# Reading an antibody interface on a Reelin domain-containing protein

The surface this antibody covers is made mostly of loops and strands, with exposed leucines and tyrosines lying among charged side chains. It belongs to a Reelin domain-containing protein from Entelegynae, and the binder is an Fv, a pair of heavy and light variable domains. All structures and binding effects described here are computed, and none has been tested experimentally.

Target sequence: MDAKNKLLVTALILLNSRVKGYPYGAPTDLCDTISPMRTQGLPLQINDAPYILLQTAISYKPGQVINVSIQRVNPDSTFEGFMVQAIDKISGRFVGRFLDADGLYLLDECSAVMQNDSKSKTNIQLAWVAPLSQRGDVIFRGTVIEKKTKYYEGLISRLESPR

Starting design: VH: QVQLQQWGAGLLKPSETLSLTCAVYGGSVNSDFWSWIRQPPGKGLEWIGEIYGEIYTKYNPSLKSRVTMSVDTSKNQFSLKVSSVTAADTAVYFCARLDHDILGFDVWGKGTTVTVSS VL: QSVLTQPPSASGTPGQRVSISCSGSSSNIGNRMVWWYQQLPGTAPKLLIFDNNQRPSGVPDRFSGSKSGTSASLAISGLRSEDEADYYCAASDYSLKAVVFGTGTKVTVL

Backbone model:
């Protein structure tokens, strides 16, 4: 299976998971209609994105903290908005909760976090807490917004290299 | 099954520090989000804040300057301190667990009545 | 001045349907989920409804929740004497960066 087919299958699975990711049935429209910032036009291609989404572990135990980051590939890139959402890799359900901090706005209902300011950013560091009820594998989906007409959706997290 | 038992001093003078403790049974204090919620006499509920382990706290901004929450892992307990109390801090204080999956307060202590005298 | 406003009281006879409104804004109910809590006299609150309309295990199906725009509603069908309690809606508020509770509704069974 070539990399192109893997990416397409992964993208299709994760798109479907918005509806299936809630532990007690599908939520109302909240998680499908929220946007981290006002945008216009179509998103840019994710394979050209100057940002990567990283996670420090894939497997989680009940209550485990996993660190998640948005980092730039191009040192000249900056962004104003973002949204990161946690999805159980097997079930496709929204899972766990992010920890709050300055500059963050939590969407606990969606297992998501976004910016709460419009400051120019070069990276974001997040902490995610696994649910107590289960263990599993987690993946993170991200949106990064440079400006109203320039943004990237569908970034999928990758495991960060060991330290 | 998680159960909560709470205690603390019930009568304070203005300017003193309120101190309450909540013990966790049937679970680990480091494995959940814990909150304090208060209810003034004849009034509704006010969220004070939440804590997760020794690494994370979030406080209601209306109280943030006066509130501190902490965990004692060795005793499996978490606590609330409210400094510089006034009559407005008179309330029943509840400790509660926030369930990770339903994101609601699903386990509550029985409450501790705190009166701030004049 | 409360962020989430409820009628102070509601009443019905056994078997009737009683509805309780919760009025908020776009900074809370309009864009966030709603929880409901039941508080029997002299006791701690009990979670009744989560995520607008979901019931935890052990909560009877005669309790139902709904949300429209910036308002939410709790309905109690088949009213029973044990439903006499105070009921509070709750939601996260973006502007206050806090969980907010409604003003509360005392339900009386006549």
């Amino acid at each position: 299976m070539d990399a192109k087919n893997k990416l397409l299958v992964t993208a299709l699975i994760l798109l479907n998971s918005r509806v299936k990711g809630y532990p007690y049935g599908a939520p109302t429209d909240l998680c499908d209609t929220i946007s981290p910032m006002r945008t216009q036009g179509l998103p840019l291609q994710i394979n050209d994105a100057p940002y990567i989404l990283l996670q420090t572990a894939i497997s989680y135990k009940p209550g485990q903290v996993i660190n998640v980051s948005i980092q730039r590939v191009n040192p000249d890139s900056t962004f104003e908005g973002f949204m990161v959402q946690a999805i159980d890799k097997i079930s496709g359900r929204f899972v766990g909760r992010f920890l709050d901090a300055d500059g963050l706005y939590l969407l606990d209902e969606c297992s998501a976090v976004m910016q709460n300011d419009s400051k120019s950013k070069t990276n974001i560091q997040l902490a995610w807490v696994a649910p107590l009820s289960q263990r599993g594998d987690v993946i993170f989906r991200g949106t990064v917004i440079e400006k109203k007409t320039k943004y990237y959706e569908g970034l999928i997290s990758r495991l960060e290299s060991p330290r | 099954q998680v159960q909560l038992q709470q205690w603390g001093a019930g009568l304070l003078k203005p300017s003193e520090t309120l101190s309450l403790t909540c013990a966790v049974y049937g679970g680990s204090v480091n494995s959940d989000f814990w909150s304090w919620i208060r209810q003034p006499p004849g009034k509704g509920l006010e969220w004070i804040g939440e804590i997760y382990g020794e690494i994370y706290t979030k406080y209601n901004p209306s109280l943030k300057s006066r509130v501190t929450m902490s965990v004692d892992t060795s005793k499996n307990q978490f606590s609330l301190k409210v400094s510089s109390v006034t009559a407005a801090d008179t309330a029943v204080y509840f400790c509660a667990r926030l369930d990770h999956d339903i994101l609601g307060f699903d386990v509550w202590g029985k409450g501790t009545t705190v009166t701030v005298s004049s | 001045q409360s962020v989430l406003t409820q009628p102070p009281s509601a009443s019905g006879t056994p078997g009737q349907r009683v509805s309780i409104s919760c009025s908020g804004s776009s900074s809370n109910i309009g864009n966030r989920m709603v929880w409901w809590y039941q508080q029997l006299p002299g006791t701690a609150p009990k979670l009744l409804i989560f995520d607008n309309n979901q019931r935890p295990s052990g909560v009877p199906d005669r309790f139902s929740g709904s949300k429209s725009g910036t308002s939410a509603s709790l309905a109690i069908s088949g009213l029973r004497s044990e439903d006499e309690a105070d009921y509070y809606c709750a939601a996260s508020d973006y502007s206050l960066k806090a969980v907010v509770f409604g003003t509360g509704t005392k339900v009386t069974v006549l």

Binder residues carry H: or L: for their chain, and target residues have no prefix. Numbering runs sequentially along each chain. Each round is compared with the working design, the best variant so far.

## The CDR3 loops and CDR-H1

What does H:Asp101→Thr do in CDR-H3? Predicted binding is reduced, so the aspartate stays. It rests against Tyr24 and hydrogen-bonds to Ser133. The threonine variant cannot be placed reliably on the target, which leaves the structural cause uncertain.

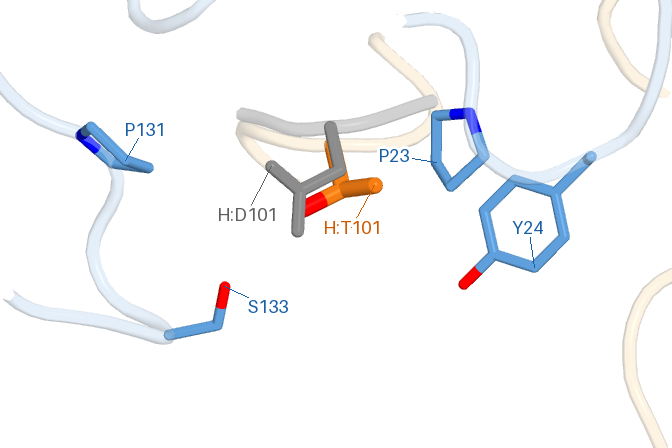
H:Asp101→Thr near Tyr24 and Ser133, with the old side chain gray, the new one orange and target residues blue. In every panel, a dashed line is a polar contact in that particular model; the text goes by what most predictions agree on, which may be fewer bonds.

How does L:Tyr94→Asn fare in CDR-L3? Predicted affinity increases greatly, and the substitution enters the working design. Tyrosine lies against the target's Tyr105; asparagine keeps that contact and adds a hydrogen bond to it, while L:Arg32 loses its own bond to Tyr105. Farther away, H:Tyr56 gains a bond to the backbone of target Asp100. A smaller side chain may simply fit better beside the target's ring.

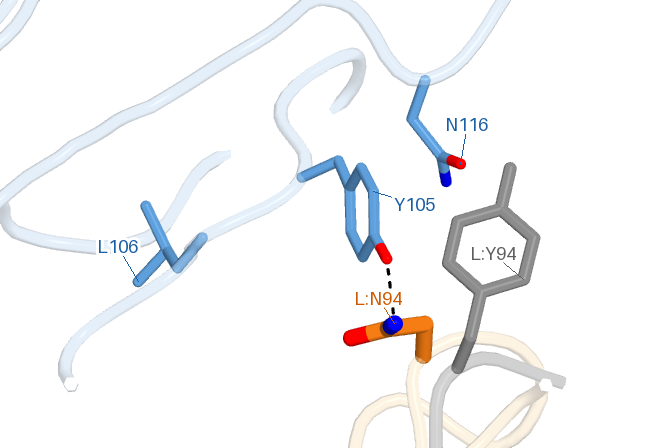
L:Tyr94→Asn beside Tyr105, Leu106 and Asn116.

What happens when H:Ser31→Leu in CDR-H1 is paired with H:His100→Asp in CDR-H3? Predicted binding is improved, and both are carried forward. H:Ser31 only grazes Leu132, and leucine is similarly peripheral, brushing Pro62 as well. The aspartate preserves histidine's contacts with Pro131 and Leu132, including the hydrogen bond to the Leu132 backbone, but drops the one to Ala130. These contacts do not explain the gain, and neither substitution can be credited alone.

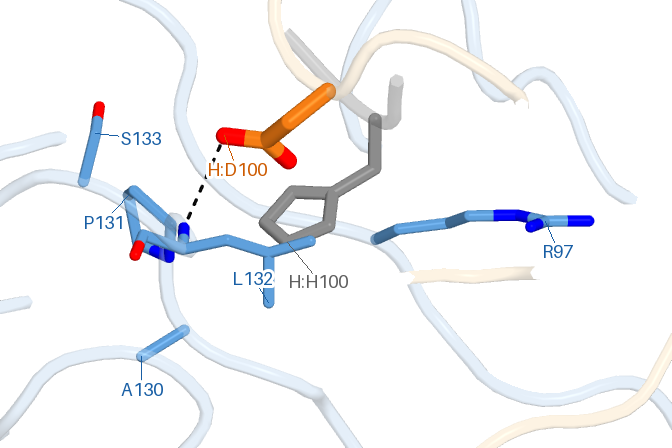
H:His100→Asp with Ala130, Pro131 and Leu132.

How does CDR-H1 respond to H:Phe33→Asp? The variant is a poorer predicted binder and is set aside. Phenylalanine spans Arg97, Leu99 and Val129, whereas aspartate makes only a salt bridge to Arg97. The binder shifts, and H:Tyr52 loses its hold on Gly63 and Val129. One charge pair apparently cannot replace a broad nonpolar contact.

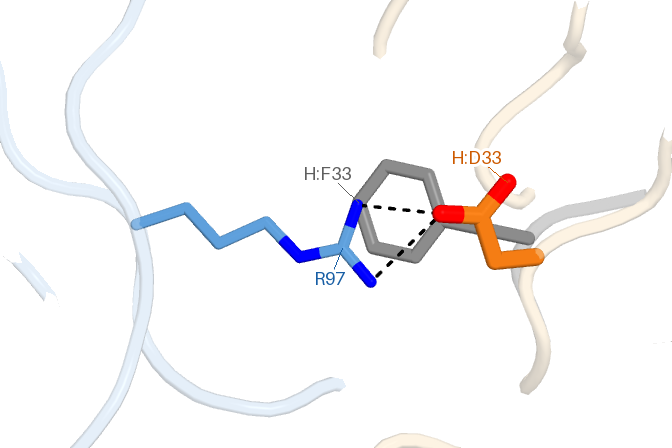
H:Phe33→Asp beside Arg97, with the old binder laid onto the new pose.

## CDR-L2 and CDR-L1

What comes of L:Asn53→Ile in CDR-L2? Predicted binding is essentially unchanged, and asparagine remains. Neither side chain makes a lasting contact with the target, so the added hydrophobic surface probably has nothing to rest on.

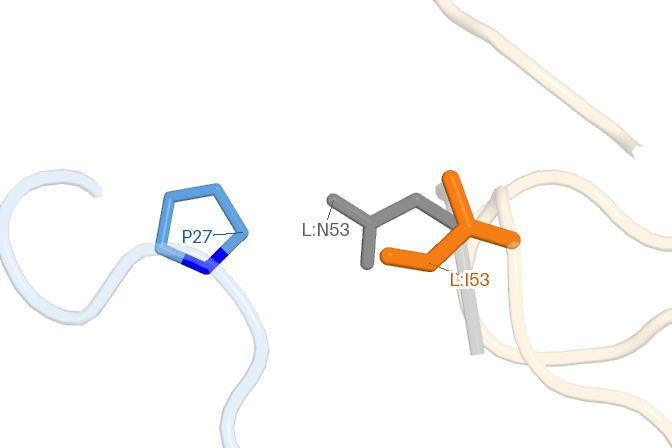
L:Asn53→Ile shown with Pro27.

And L:Asp51→Met, in the same loop? This substitution is predicted to improve binding and joins the working design. Aspartate only skims Ala26 and Pro27, while methionine settles against Tyr24. A flexible, nonpolar side chain plausibly suits that aromatic neighbor better than a short, charged one that prefers water.

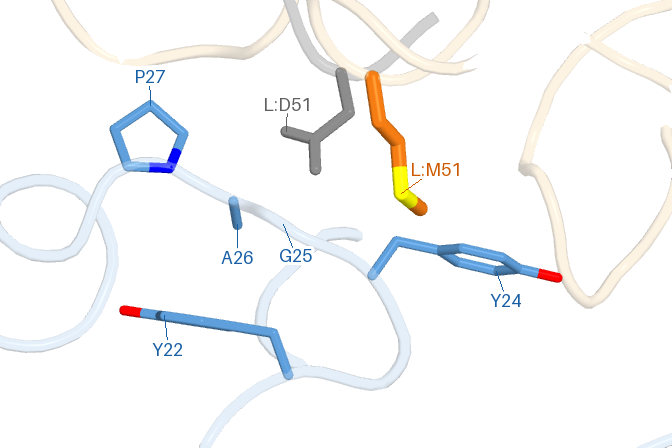
L:Asp51→Met near Tyr24, Ala26 and Pro27.

What follows from L:Arg32→Ser in CDR-L1? Predicted affinity decreases, so arginine is retained. It does three jobs, hydrogen-bonding to the Leu106 backbone, lying along Leu107 and forming a salt bridge with Glu109. Serine manages only a hydrogen bond to Glu109, and the bond from L:Asn94 to Tyr105 also disappears. Both reach and positive charge appear useful here.

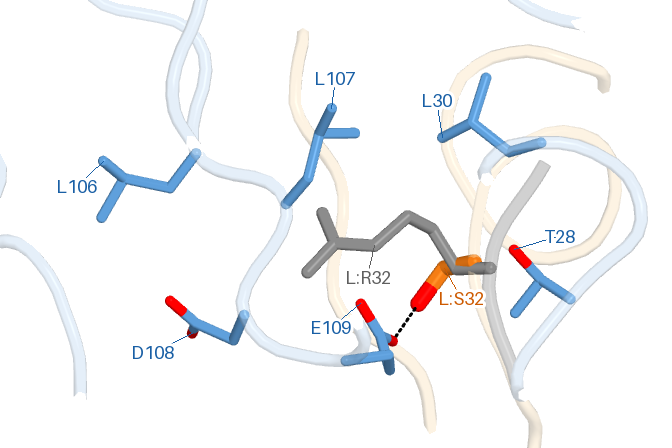
L:Arg32→Ser with Leu106, Leu107 and Glu109.

Next door, what is the effect of L:Met33→Leu? It is predicted to impair binding and is not kept. Both residues touch Pro27 and Glu109 and bond to the latter through their backbone, but only methionine reaches Leu30. The shorter, branched leucine seems unable to cover the same surface, despite being similarly hydrophobic.

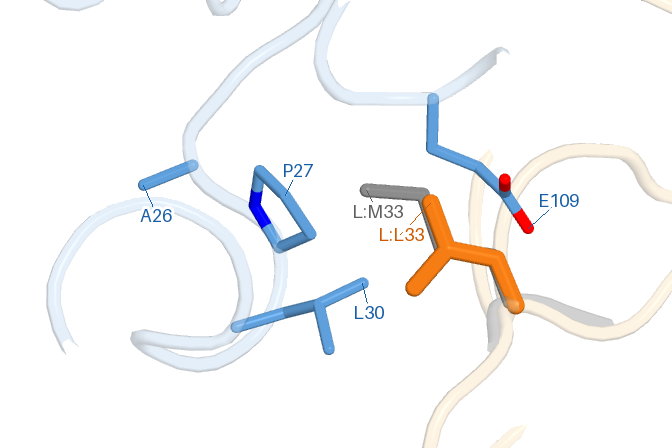
L:Met33→Leu among Pro27, Leu30 and Glu109.

## The heavy-chain loops

What does H:Asp32→Gly bring to CDR-H1? The result is a better predicted binder, which becomes the working design. Direct contact actually shrinks, since aspartate leans on Leu132 and glycine hardly meets it. Elsewhere, H:Leu103 gains contact with Arg97 and H:Tyr56 loses its hydrogen bond to the target backbone. Removing a charge or freeing the loop may help, but the contacts give no clear reason.

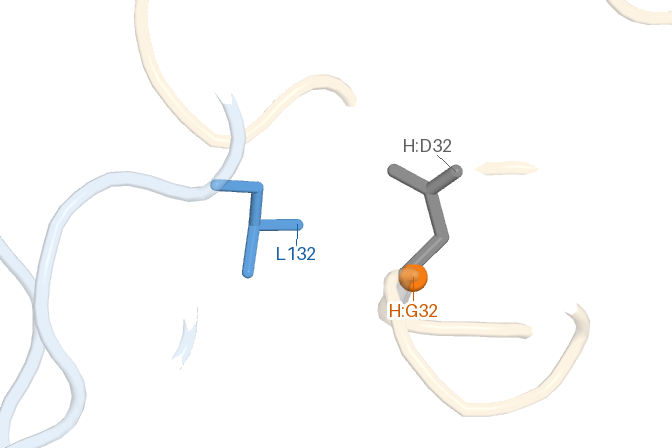
H:Asp32→Gly next to Leu132.

How does H:Tyr56→Asn play out in CDR-H2? Predicted affinity stays about level, and tyrosine is kept. Its ring covers Leu99 and Asp100 of the target. Asparagine still touches Leu99 and bonds to the Asp100 backbone, but H:Lys58 loses its salt bridge to that aspartate. The gains and losses may cancel.

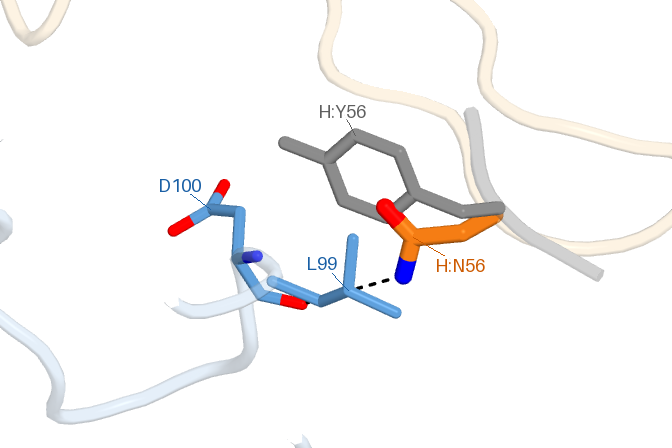
H:Tyr56→Asn beside target Leu99 and Asp100.

What about H:Tyr56→Trp together with H:Asp100→Leu? Predicted binding is about the same, and neither is adopted. Tryptophan keeps tyrosine's contacts and adds a hydrogen bond to the backbone of target Asp100. Leucine stays against Leu132, gives up the bond to its backbone and reaches Arg97, which H:Leu103 releases. The two substitutions could each be neutral or could offset one another.

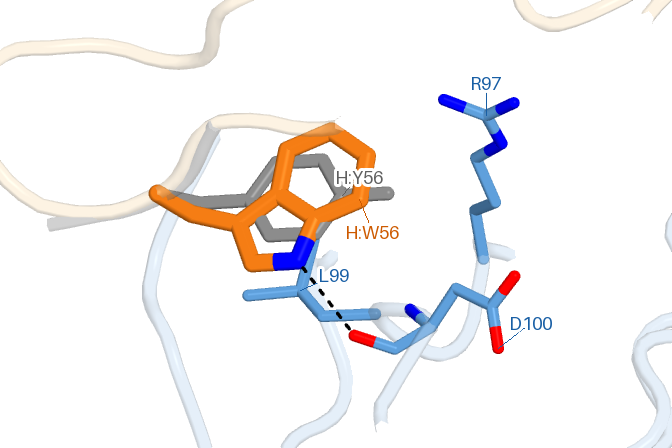
H:Tyr56→Trp with target Arg97, Leu99 and Asp100.

## CDR-L3 and the heavy-chain surface

Where does L:Asn94→Val take the design? Predicted binding is effectively unchanged, so asparagine stays. Valine sits against Tyr105 without hydrogen-bonding to it. That suggests the bond is dispensable, and that the earlier gain here owes more to removing tyrosine's bulk.

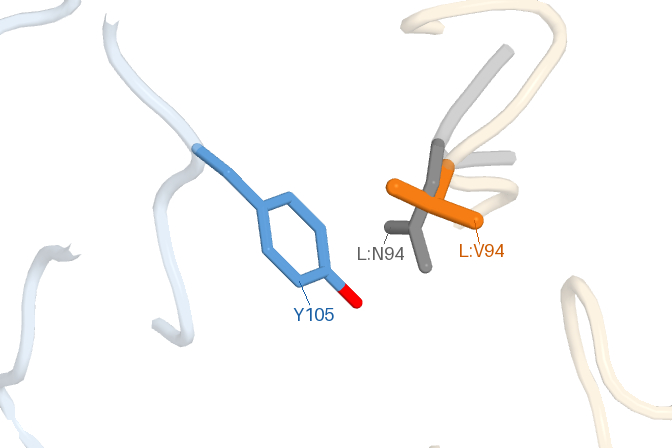
L:Asn94→Val beside Tyr105.

How does CDR-H3 take H:Asp101→Tyr? Predicted affinity shows no clear change, and the working design stands. Aspartate at this stage touches and hydrogen-bonds to Tyr24; tyrosine instead meets Pro131 and bonds to Gln134. One set of contacts seems able to stand in for the other, although the threonine result shows that the position does not accept everything.

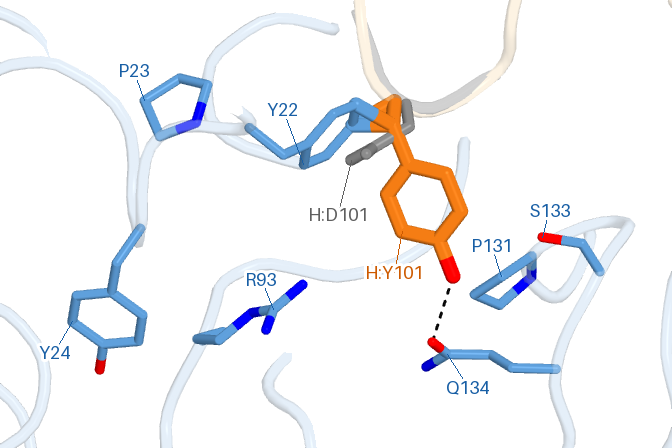
H:Asp101→Tyr with Tyr24, Pro131 and Gln134.

What happens with H:Tyr52→Leu in CDR-H2? The variant is a comparable predicted binder and is not carried forward. Leucine keeps the contact with Val129 but loses tyrosine's contact with Leu132 and its hydrogen bond to the Gly63 backbone. H:Phe33 also comes away from Leu99 and Val129. H:Tyr56 regains its bond to the target backbone, but the contacts do not fully explain why the losses cost so little.

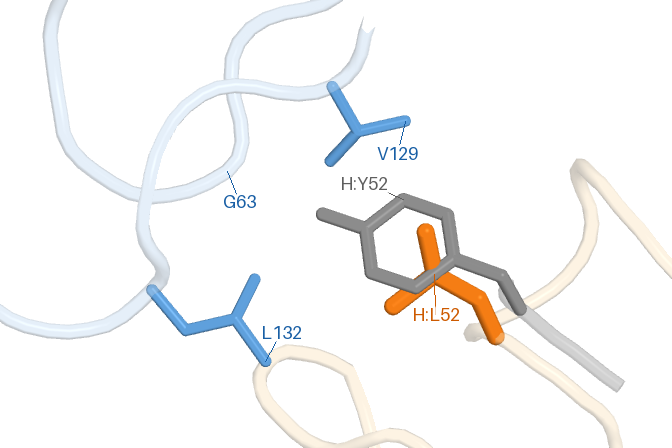
H:Tyr52→Leu near Gly63, Val129 and Leu132.

Back in CDR-L3, what does L:Asn94→Gln do? Predicted binding holds steady, and asparagine is retained. The longer amide still lies against Tyr105 but directs its hydrogen bond to Asn116. Asparagine, valine and glutamine thus perform alike, and what they share is contact with Tyr105 from a side chain smaller than tyrosine.

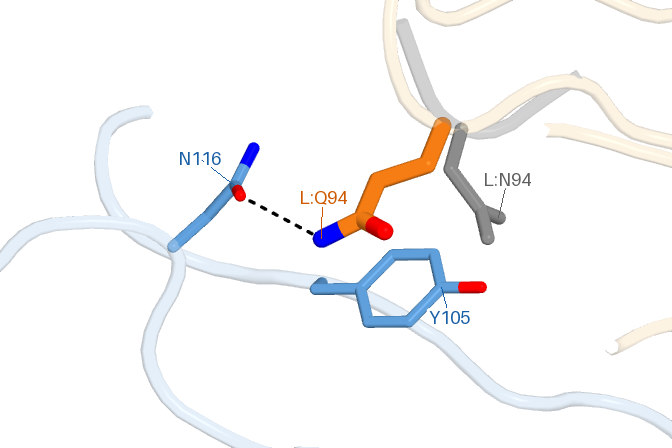
L:Asn94→Gln with Tyr105 and Asn116.

How does H:Phe33→Asp fare now that H:Gly32 and L:Met51 are present? Predicted affinity decreases sharply, and phenylalanine stays. The ring's contacts with Arg97, Leu99, Val129 and now Leu132 give way to a salt bridge with Arg97. The binder shifts again: H:Tyr52 loses its bond to Gly63, and H:Tyr56 and H:Lys58 no longer press against target Asp100. The ring probably helps position the neighboring CDR-H2 contacts.

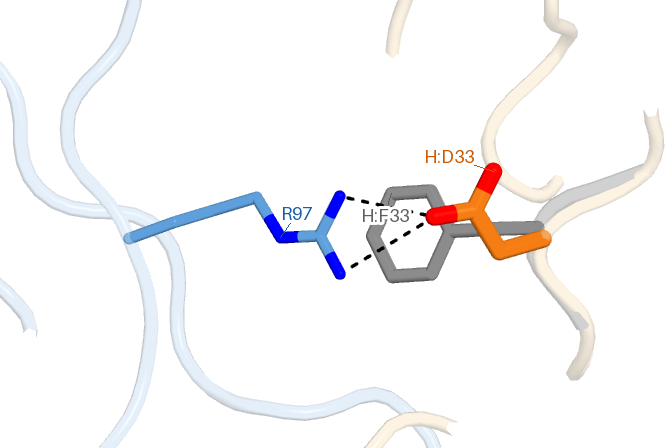
H:Phe33→Asp and Arg97, with the old binder superimposed on the new pose.

What is the effect of H:Tyr52→Ala? Predicted binding is reduced, so tyrosine remains. Alanine keeps none of the contacts with Gly63, Val129 or Leu132. Because leucine is tolerated without the hydrogen bond, the likelier requirement is enough bulk to reach Val129.

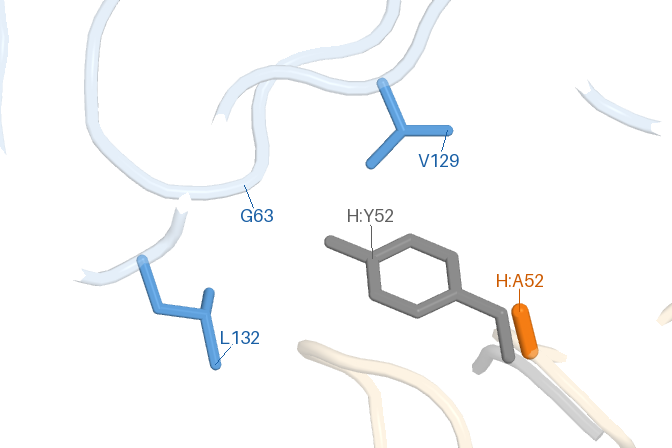
H:Tyr52→Ala near Gly63, Val129 and Leu132.

## The whole interface

The best design of the series carries H:Ser31→Leu, H:Asp32→Gly, H:His100→Asp, L:Asp51→Met and L:Tyr94→Asn. It is a far better predicted binder than the start, and its interface is modeled with confidence.

Final design: VH: QVQLQQWGAGLLKPSETLSLTCAVYGGSVNLGFWSWIRQPPGKGLEWIGEIYGEIYTKYNPSLKSRVTMSVDTSKNQFSLKVSSVTAADTAVYFCARLDDDILGFDVWGKGTTVTVSS VL: QSVLTQPPSASGTPGQRVSISCSGSSSNIGNRMVWWYQQLPGTAPKLLIFMNNQRPSGVPDRFSGSKSGTSASLAISGLRSEDEADYYCAASDNSLKAVVFGTGTKVTVL

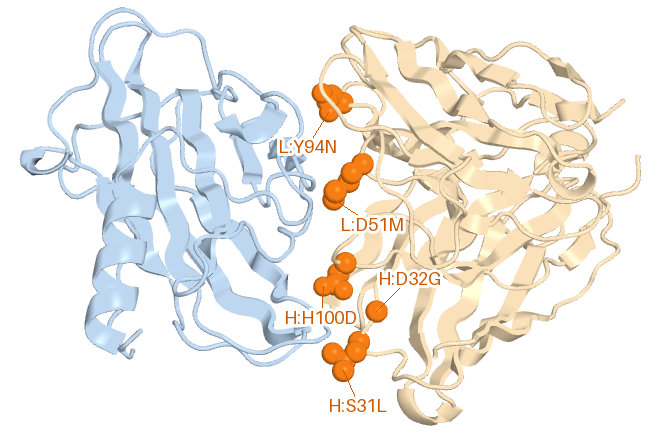
The final complex, with the target pale blue, the binder pale orange and side chains that differ from the start as orange spheres.

On the heavy chain, the predictions favor nonpolar cover for Leu99, Val129 and Leu132, supplied by the ring of H:Phe33 and a substantial side chain, tyrosine or leucine, at H:52. Glycine is preferred to aspartate at H:32, while H:56 accepts some variety. H:Leu31 and H:Asp100 are supported only as a pair. H:Glu50 and H:Lys58 form salt bridges with the target's Arg97 and Asp100, though no round tests them.

On the light chain, they favor the long, positive L:Arg32 beside Glu109, methionine at L:33 to reach Leu30, and methionine at L:51 against Tyr24. L:94 does best with a modestly sized side chain, polar or not, next to Tyr105.

They argue against aspartate at H:33, tyrosine at L:94 and threonine at H:101, and against shortening H:Tyr52 to alanine, L:Arg32 to serine or L:Met33 to leucine. Across this surface, predicted binding seems to depend more on a side chain's fit and reach than on any single hydrogen bond.